Q: The target is a cupin type-2 domain-containing protein from Actinomycetes: MMSTRVVSTAGEGEELTAPDATITVRISGKHTGGAFELFEVDAPRGEAAPPHRTPWPKAYYVVHGRMAVLLDGELHDLSPGSAIVIPPNAPHTFTVHTPSVQFLAFAVGDVMSAFFRDLSSHGLEALGRHGVTQ

The starting binder is a nanobody, numbered sequentially along its chain: EVQLVESGGGQVETGGSLRLSCQASGSLSDIWAMAWFRQRPGKEREFVATIFLKGGKTTYGSSVKGRFTISRDNAKSTVYLQMNSLKPEDTAVYYCYALSWTGKSWGQGTQVTVSS

Structure prediction before any mutation:
């Protein structure tokens, strides 16, 4: 079933609250035929979730602020305009150096939004259900 | 390494209440999330409740939602599970769990028995 929405303007999209970030669904998998999702992530200074693995690949693109991504044990400093790929099942997390960071998260498939909804509703039970491991 | 000590288990009649406590080594601000799991007789360990310690958000398993409340006392480095309207099906060993940047930790478990 095709939606009429092909444009997402600033302030639109489902907001999902993670413990350390606000995650806005800017492009839903239901509008891409399940091929990908795009998220806007706003996170405050400090460490995000502990290092973890996700079975879906994703990428980050930094819009504002500065952050570091720990990926496969290596630390990568990212400034605005930087992008990084998170391969499936690679251990990763991030830290925020500035008072806040805004980055885009691109996720292959249509499962990342489902994971964050489940995490918001069911807490740590969601990790096993979506194959998210340490 | 975070160490966890549970207390507060025991026997109670159907409809009764118990409060479990889980004291963590060090500050709760160093822990990302704490949770309670339980293992009912003959069953695998199952999720009960989570508290995300950055921000204080809580979540609950469907079988306990509305009856159990997870909370914290930062000064005592302690997370609680208030269990109300207890049922025989709630009989289990209850385990405290913590997830931090240094890894995950489990408590030793505390027995809760709900009699008819």
């Amino acid at each position: 079933m095709m939606s009429t929405r092909v444009v997402s303007t600033a302030g639109e999209g489902e907001e999902l609250t993670a413990p350390d970030a606000t995650i806005t669904v800017r492009i839903s998998g239901k509008h891409t035929g399940g091929a990908f999702e795009l998220f806007e992530v706003d996170a405050p200074r400090g460490e995000a979730a502990p290092p973890h693995r996700t079975p879906w690949p994703k990428a980050y693109y930094v819009v504002h602020g500065r952050m570091a991504v720990l990926l496969d044990g290596e630390l990568h400093d990212l400034s605005p305009g930087s992008a990084i790929v998170i391969p499936p099942n690679a251990p990763h997390t991030f830290t925020v150096h500035t008072p806040s960071v805004q980055f885009l998260a691109f996720a292959v498939g249509d499962v990342m939004s489902a994971f964050f909804r489940d995490l918001s509703s069911h807490g740590l039970e969601a990790l096993g259900r979506h194959g998210v491991t340490q | 390494e975070v160490q966890l000590v549970e207390s507060g288990g025991g026997q109670v009649e159907t409809g009764g209440s118990l409060r479990l406590s889980c004291q963590a080594s060090g500050s709760l601000s160093d822990i990302w999330a704490m949770a309670w799991f339980r293992q009912r007789p003959g069953k695998e360990r199952e999720f009960v409740a989570t508290i995300f310690l950055k921000g204080g958000k809580t979540t609950y398993g469907s079988s306990v939602k509305g009856r159990f409340t997870i909370s914290r006392d930062n000064a005592k480095s302690t997370v609680y599970l208030q269990m109300n309207s207890l049922k025989p099906e709630d009989t289990a060993v209850y385990y405290c769990y913590a997830l931090s940047w240094t890894g995950k930790s489990w408590g030793q478990g505390t027995q809760v028995t709900v009699s008819s």

What site does it cover?

A: Mostly loops and a helical stretch. Binder Trp32 and Trp101 lie against the target loop around Pro50, while binder Thr50, Phe52, Lys57 and Thr59 meet target residues 119–124. Binder Leu99 reaches target Gln134. All structures and binding outcomes here come from computation, not experiment.

Q: What does Trp32Tyr + Trp101Arg do in the first round?

A: Predicted affinity falls. Both tryptophans rest on target Pro50, with Trp32 also touching target Pro19 and Trp101 target Pro51. The variant cannot be placed reliably. Broad rings suit proline surfaces, so losing them may be costly, but neither change is tested alone.

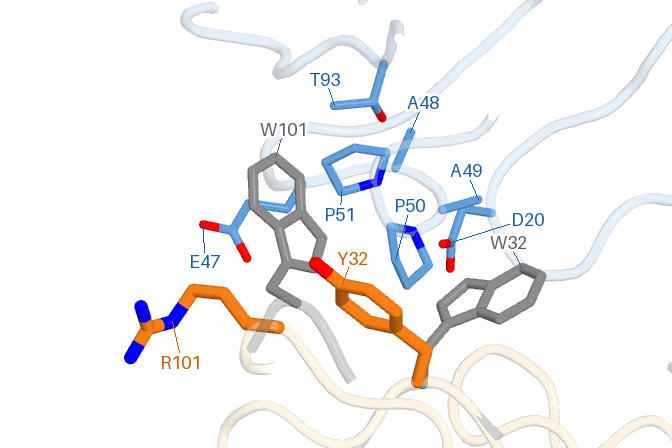
Trp32Tyr + Trp101Arg overlaid on the earlier pose, with old side chains gray, new ones orange and target residues, including Pro50, blue. Only one of the repeated predictions is pictured each time, with dashes for its possible hydrogen bonds; the text counts only contacts that most of the models share.

Q: What about Thr59Ser?

A: It is expected to reduce affinity. Thr59, in CDR2, lies against target Ser121, His122 and Gly123 and hydrogen-bonds to the Gly123 backbone. Serine keeps the hydroxyl but lacks a methyl, which may cost packing here, though its position is uncertain.

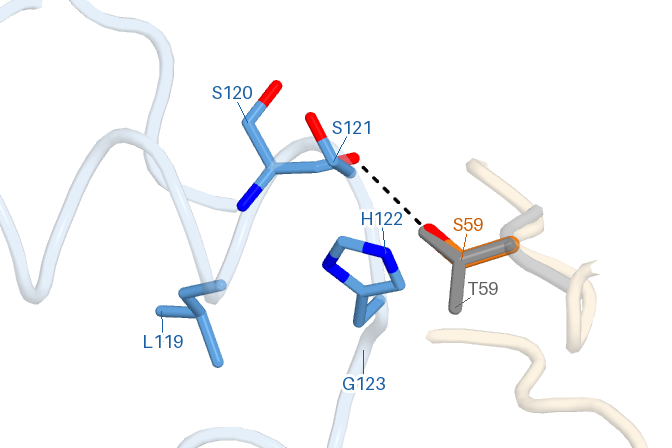
Thr59Ser beside target Ser121, His122 and Gly123.

Q: And Phe52Leu + Thr59Asp?

A: The pair is predicted to be harmful. Phe52 covers target Pro19, Leu119, Gly123 and Leu124. No dependable arrangement emerges, but leucine may fill that nonpolar patch less well, and aspartate may bring an unpartnered charge.

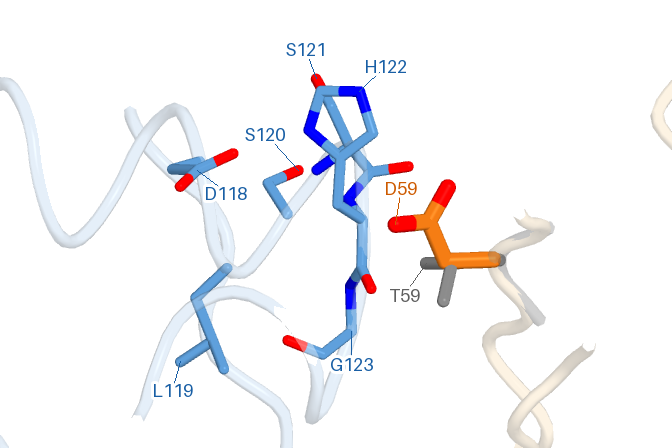
Thr59Asp overlaid on the earlier pose near target His122 and Gly123.

Q: How does Phe52Leu + Thr59His compare with the start?

A: It is predicted to bind more weakly, with its contacts unresolved. Losing the Phe52 ring is a shared suspect, but both rounds also remove the threonine that bonds to target Gly123.

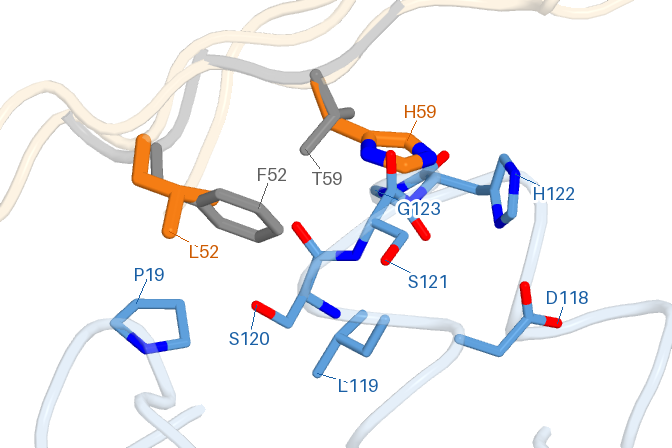
Phe52Leu + Thr59His overlaid on the earlier pose near target Pro19 and His122.

Q: What comes of Thr50Ala + Ser100Asn?

A: Predicted affinity falls. Thr50 touches target Leu124 and hydrogen-bonds to its backbone, whereas Ser100 only grazes target Pro50. The new geometry is unclear, but alanine's inability to make that bond is a plausible cause.

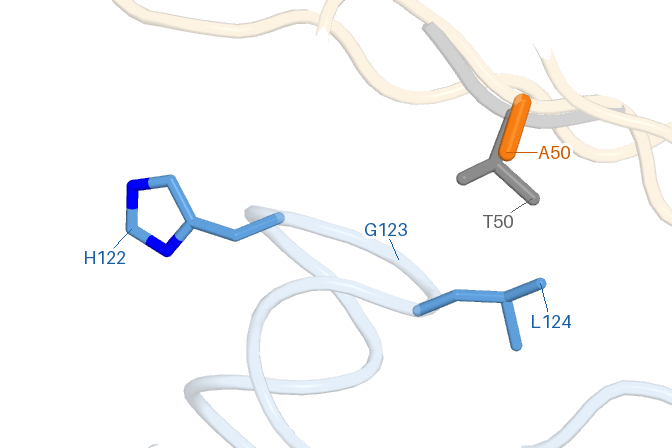
Thr50Ala overlaid on the earlier pose beside target Leu124.

Q: And Lys57Pro?

A: It is predicted to be damaging. Lys57 hydrogen-bonds to both the backbone and side chain of target Ser120. Proline cannot donate such bonds and may distort CDR2, although no trustworthy structure shows this.

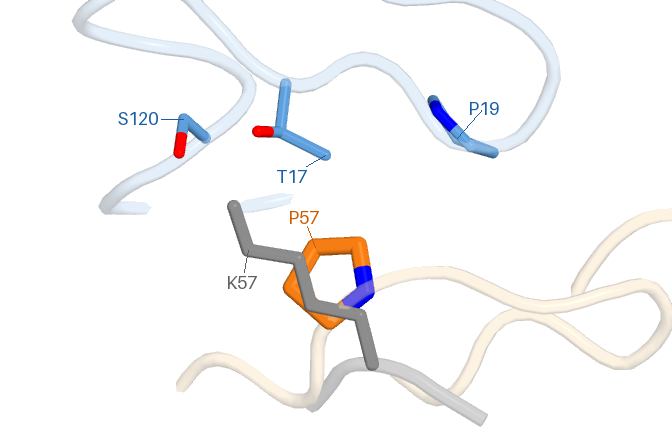
Lys57Pro overlaid on the earlier pose near target Ser120.

Q: How does Thr50Ser + Lys57Ser fare?

A: It is expected to reduce affinity, leaving the start as the best design so far. The placement is uncertain, but Ser57 may be too short to reach target Ser120, and Ser50 offers target Leu124 less surface.

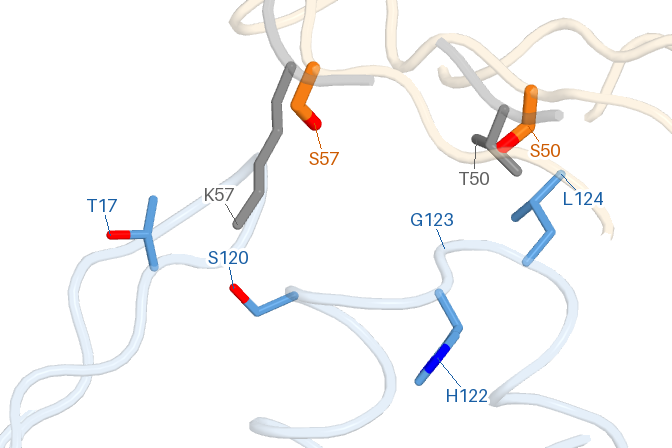
Thr50Ser + Lys57Ser near target Ser120 and Leu124.

Q: What about Thr50Asp + Trp101Tyr?

A: Predicted affinity rises, and both changes carry forward. Asp50 keeps threonine's packing and backbone bond with target Leu124. In CDR3, Tyr101 retains the bond to the target Ala48 backbone but covers a smaller patch, target Ala49 and Pro50. Binder Thr59 and Leu99 also lose contacts, including the bond to target Gly123, so the contacts do not explain the gain.

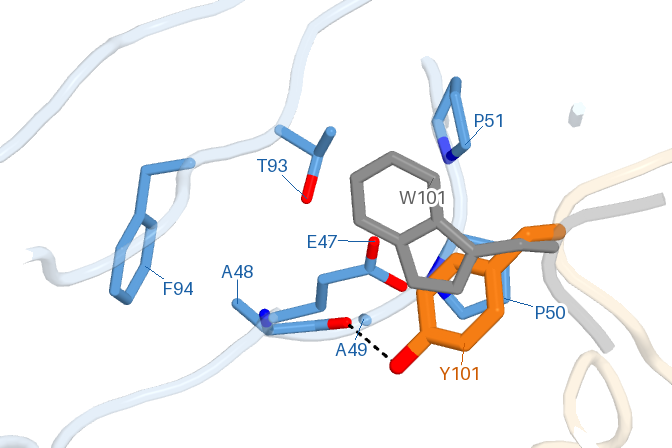
Trp101Tyr beside target Ala48, Ala49 and Pro50.

Q: What does Thr59Ser + Leu99Ser do on that background?

A: It is predicted to be helpful, and both changes stay. Ser59 restores the backbone bond to target Gly123. Ser99 hydrogen-bonds to target Gln134, which leucine was only brushing, and binder Trp32 gains contact with target Asp20 and Ala48. Since Thr59Ser alone is unfavorable in the starting design, the benefit may come from Ser99 or depend on the altered background.

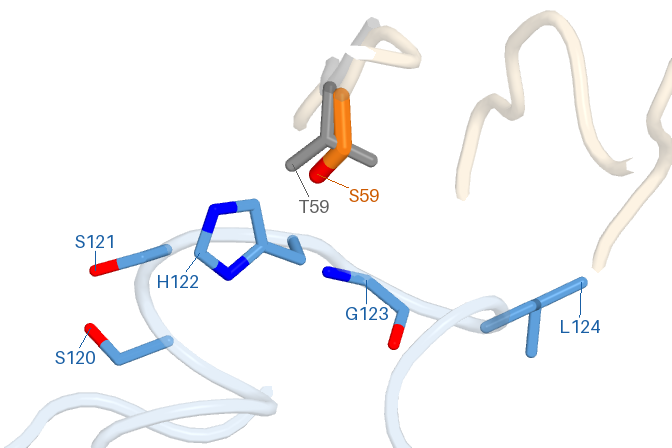
Thr59Ser near target His122, Gly123 and Leu124.

Q: And Ala35Lys + Tyr101Phe?

A: Predicted affinity falls sharply, and no reliable complex emerges. Phenylalanine lacks the hydroxyl that probably bonds to target Ala48. Lysine puts a long, charged chain where Ala35 just reaches the nonpolar target Leu124. Either could be responsible.

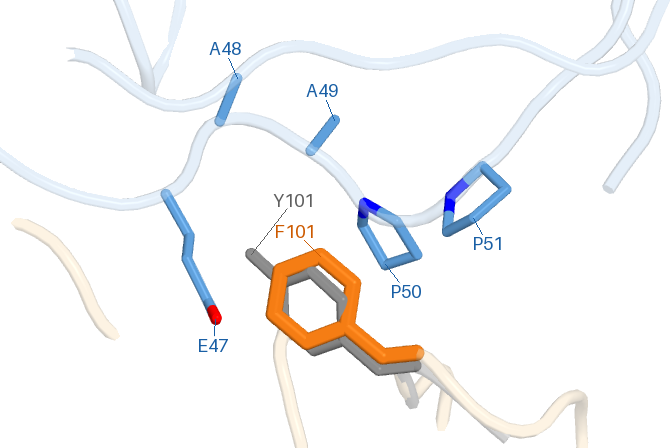
Tyr101Phe overlaid on the earlier pose near target Ala48 and Pro50.

Q: What happens with Ala33Gly + Lys104Val?

A: The variant is predicted to bind far more weakly. Ala33 lightly touches target Leu124, and Lys104 lies against target Gln134. The new contacts are unknown, but glycine may loosen CDR1, and branched valine may fit poorly beside the glutamine.

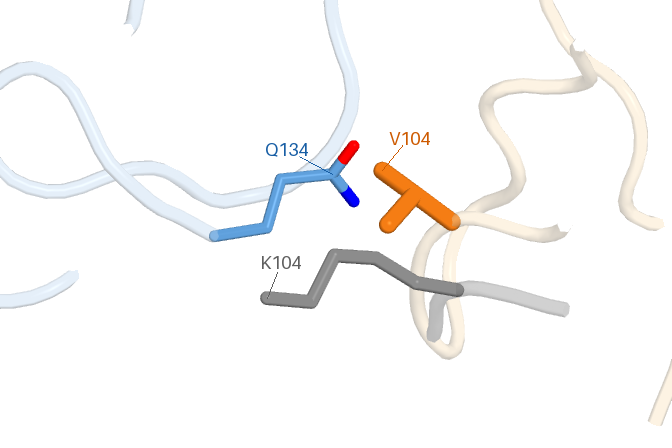
Lys104Val beside target Gln134.

Q: How about Tyr101Asp + Gly103Ala?

A: The pair is predicted to be very damaging. Aspartate removes the ring lying on target Glu47 and Pro50 and might be repelled by that glutamate. Alanine adds bulk where Gly103 skims target Gln134. Without a settled structure, both explanations remain tentative.

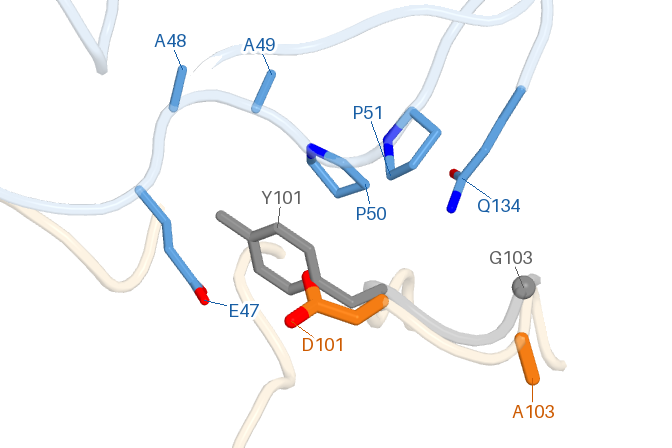
Tyr101Asp + Gly103Ala overlaid on the earlier pose near target Glu47, Pro50 and Gln134.

Q: And Gly55Val?

A: It is expected to enhance affinity and joins the best design so far. Gly55, in CDR2, has no lasting target contact, whereas valine rests on target Pro19, probably burying more nonpolar surface. Binder Tyr97 also gains a hydrogen bond to target Gln134.

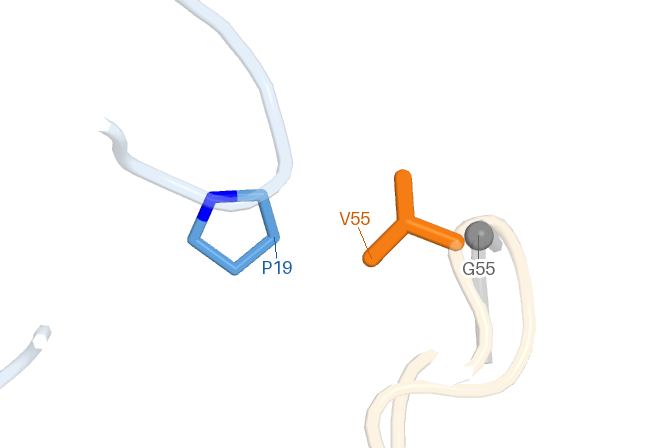
Gly55Val beside target Pro19.

Q: What does Lys54Ser + Ser59Ala do?

A: Predicted affinity falls steeply. Lys54 only grazes target Glu47 at this stage, while Ser59 touches target His122 and bonds to the Gly123 backbone. Losing that hydroxyl seems the likelier cause, but the changes are not separated and the variant's fit is unresolved.

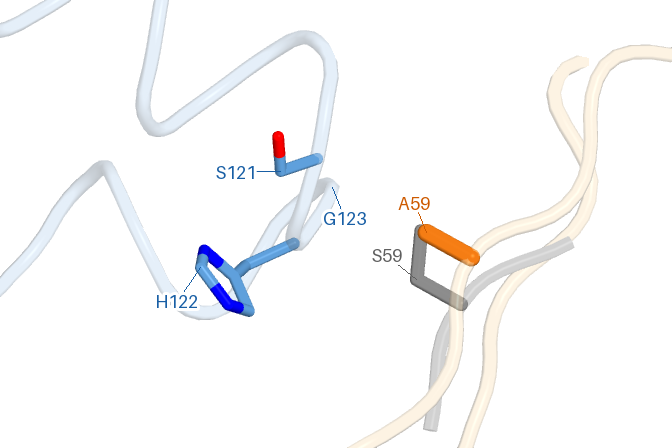
Ser59Ala near target His122 and Gly123.

Q: And Ser59Thr + Ser100Asp?

A: This pair is predicted to be harmful. Thr59 touches target His122 and Gly123 but lacks serine's hydrogen bond. Asp100, replacing a serine that skims target Pro50, bonds through its backbone to target Gln134. The lost bond may outweigh the new one.

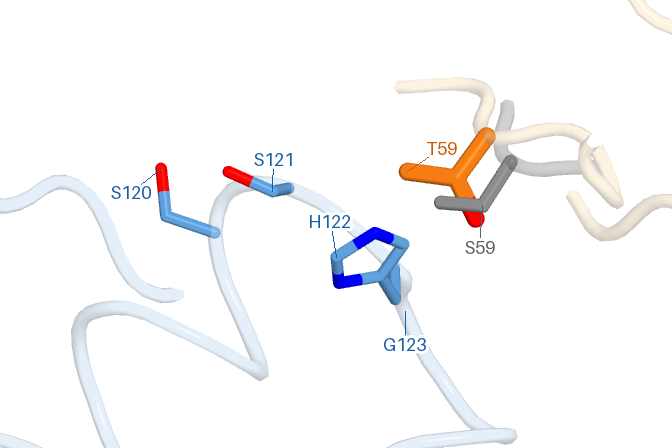
Ser59Thr beside target His122 and Gly123.

Q: How does Ser100Glu + Lys104Gln fare?

A: It is predicted to bind more tightly, and both changes are kept. Glu100 gains a bond from its own backbone to target Gln134, while Gln104 keeps lysine's packing there without its hydrogen bond. Binder Lys54 regains a bond to the target Glu47 backbone, but binder Tyr97 and Tyr101 lose theirs to target Gln134 and Ala48. These trades reveal no single cause.

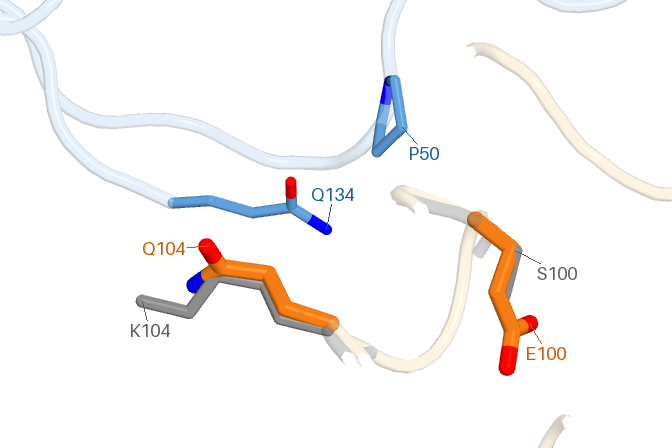
Ser100Glu + Lys104Gln near target Pro50 and Gln134.

Q: Which design is best overall?

A: The one carrying Thr50Asp + Gly55Val + Thr59Ser + Leu99Ser + Ser100Glu + Trp101Tyr + Lys104Gln. Its interface is confidently modelled, and it is predicted to bind far more tightly than the start.

Its sequence is: EVQLVESGGGQVETGGSLRLSCQASGSLSDIWAMAWFRQRPGKEREFVADIFLKVGKTSYGSSVKGRFTISRDNAKSTVYLQMNSLKPEDTAVYYCYASEYTGQSWGQGTQVTVSS

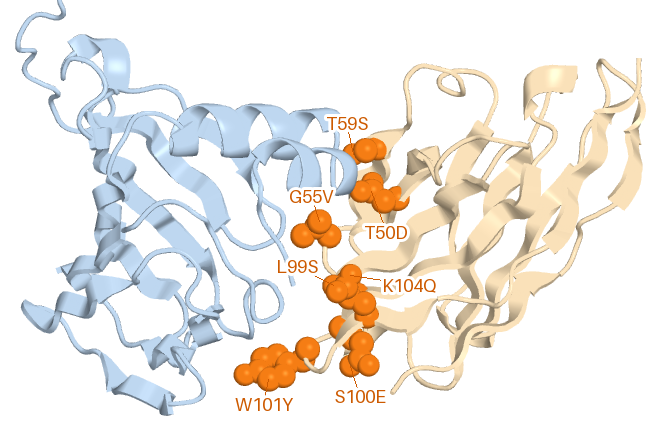
The final complex, with the target pale blue, the binder pale orange and changed side chains as orange spheres.

Q: What does this target want from a binder?

A: The predictions favor aromatic and nonpolar side chains over the target's prolines: Trp32 on Pro19 and Pro50, Phe52 and Val55 on Pro19, and Tyr101 on Pro51. Of the retained changes, only Val55 shows a benefit by itself.

Along the helical stretch, they favor hydrogen bonds to the target backbone, from binder Lys57 to Ser120, Ser59 to Gly123 and Asp50 to Leu124, with binder Phe47, Phe52 and Tyr97 surrounding that leucine. Around target Gln134, they favor polar binder residues such as Ser99 and Gln104, supported by the backbones of Glu100 and Gly103.

They disfavor proline at binder position 57. On the weaker evidence of paired changes, they also disfavor leucine at 52, alanine at 50 or 59, lysine at 35, glycine at 33 with valine at 104, and arginine, aspartate or phenylalanine at 101.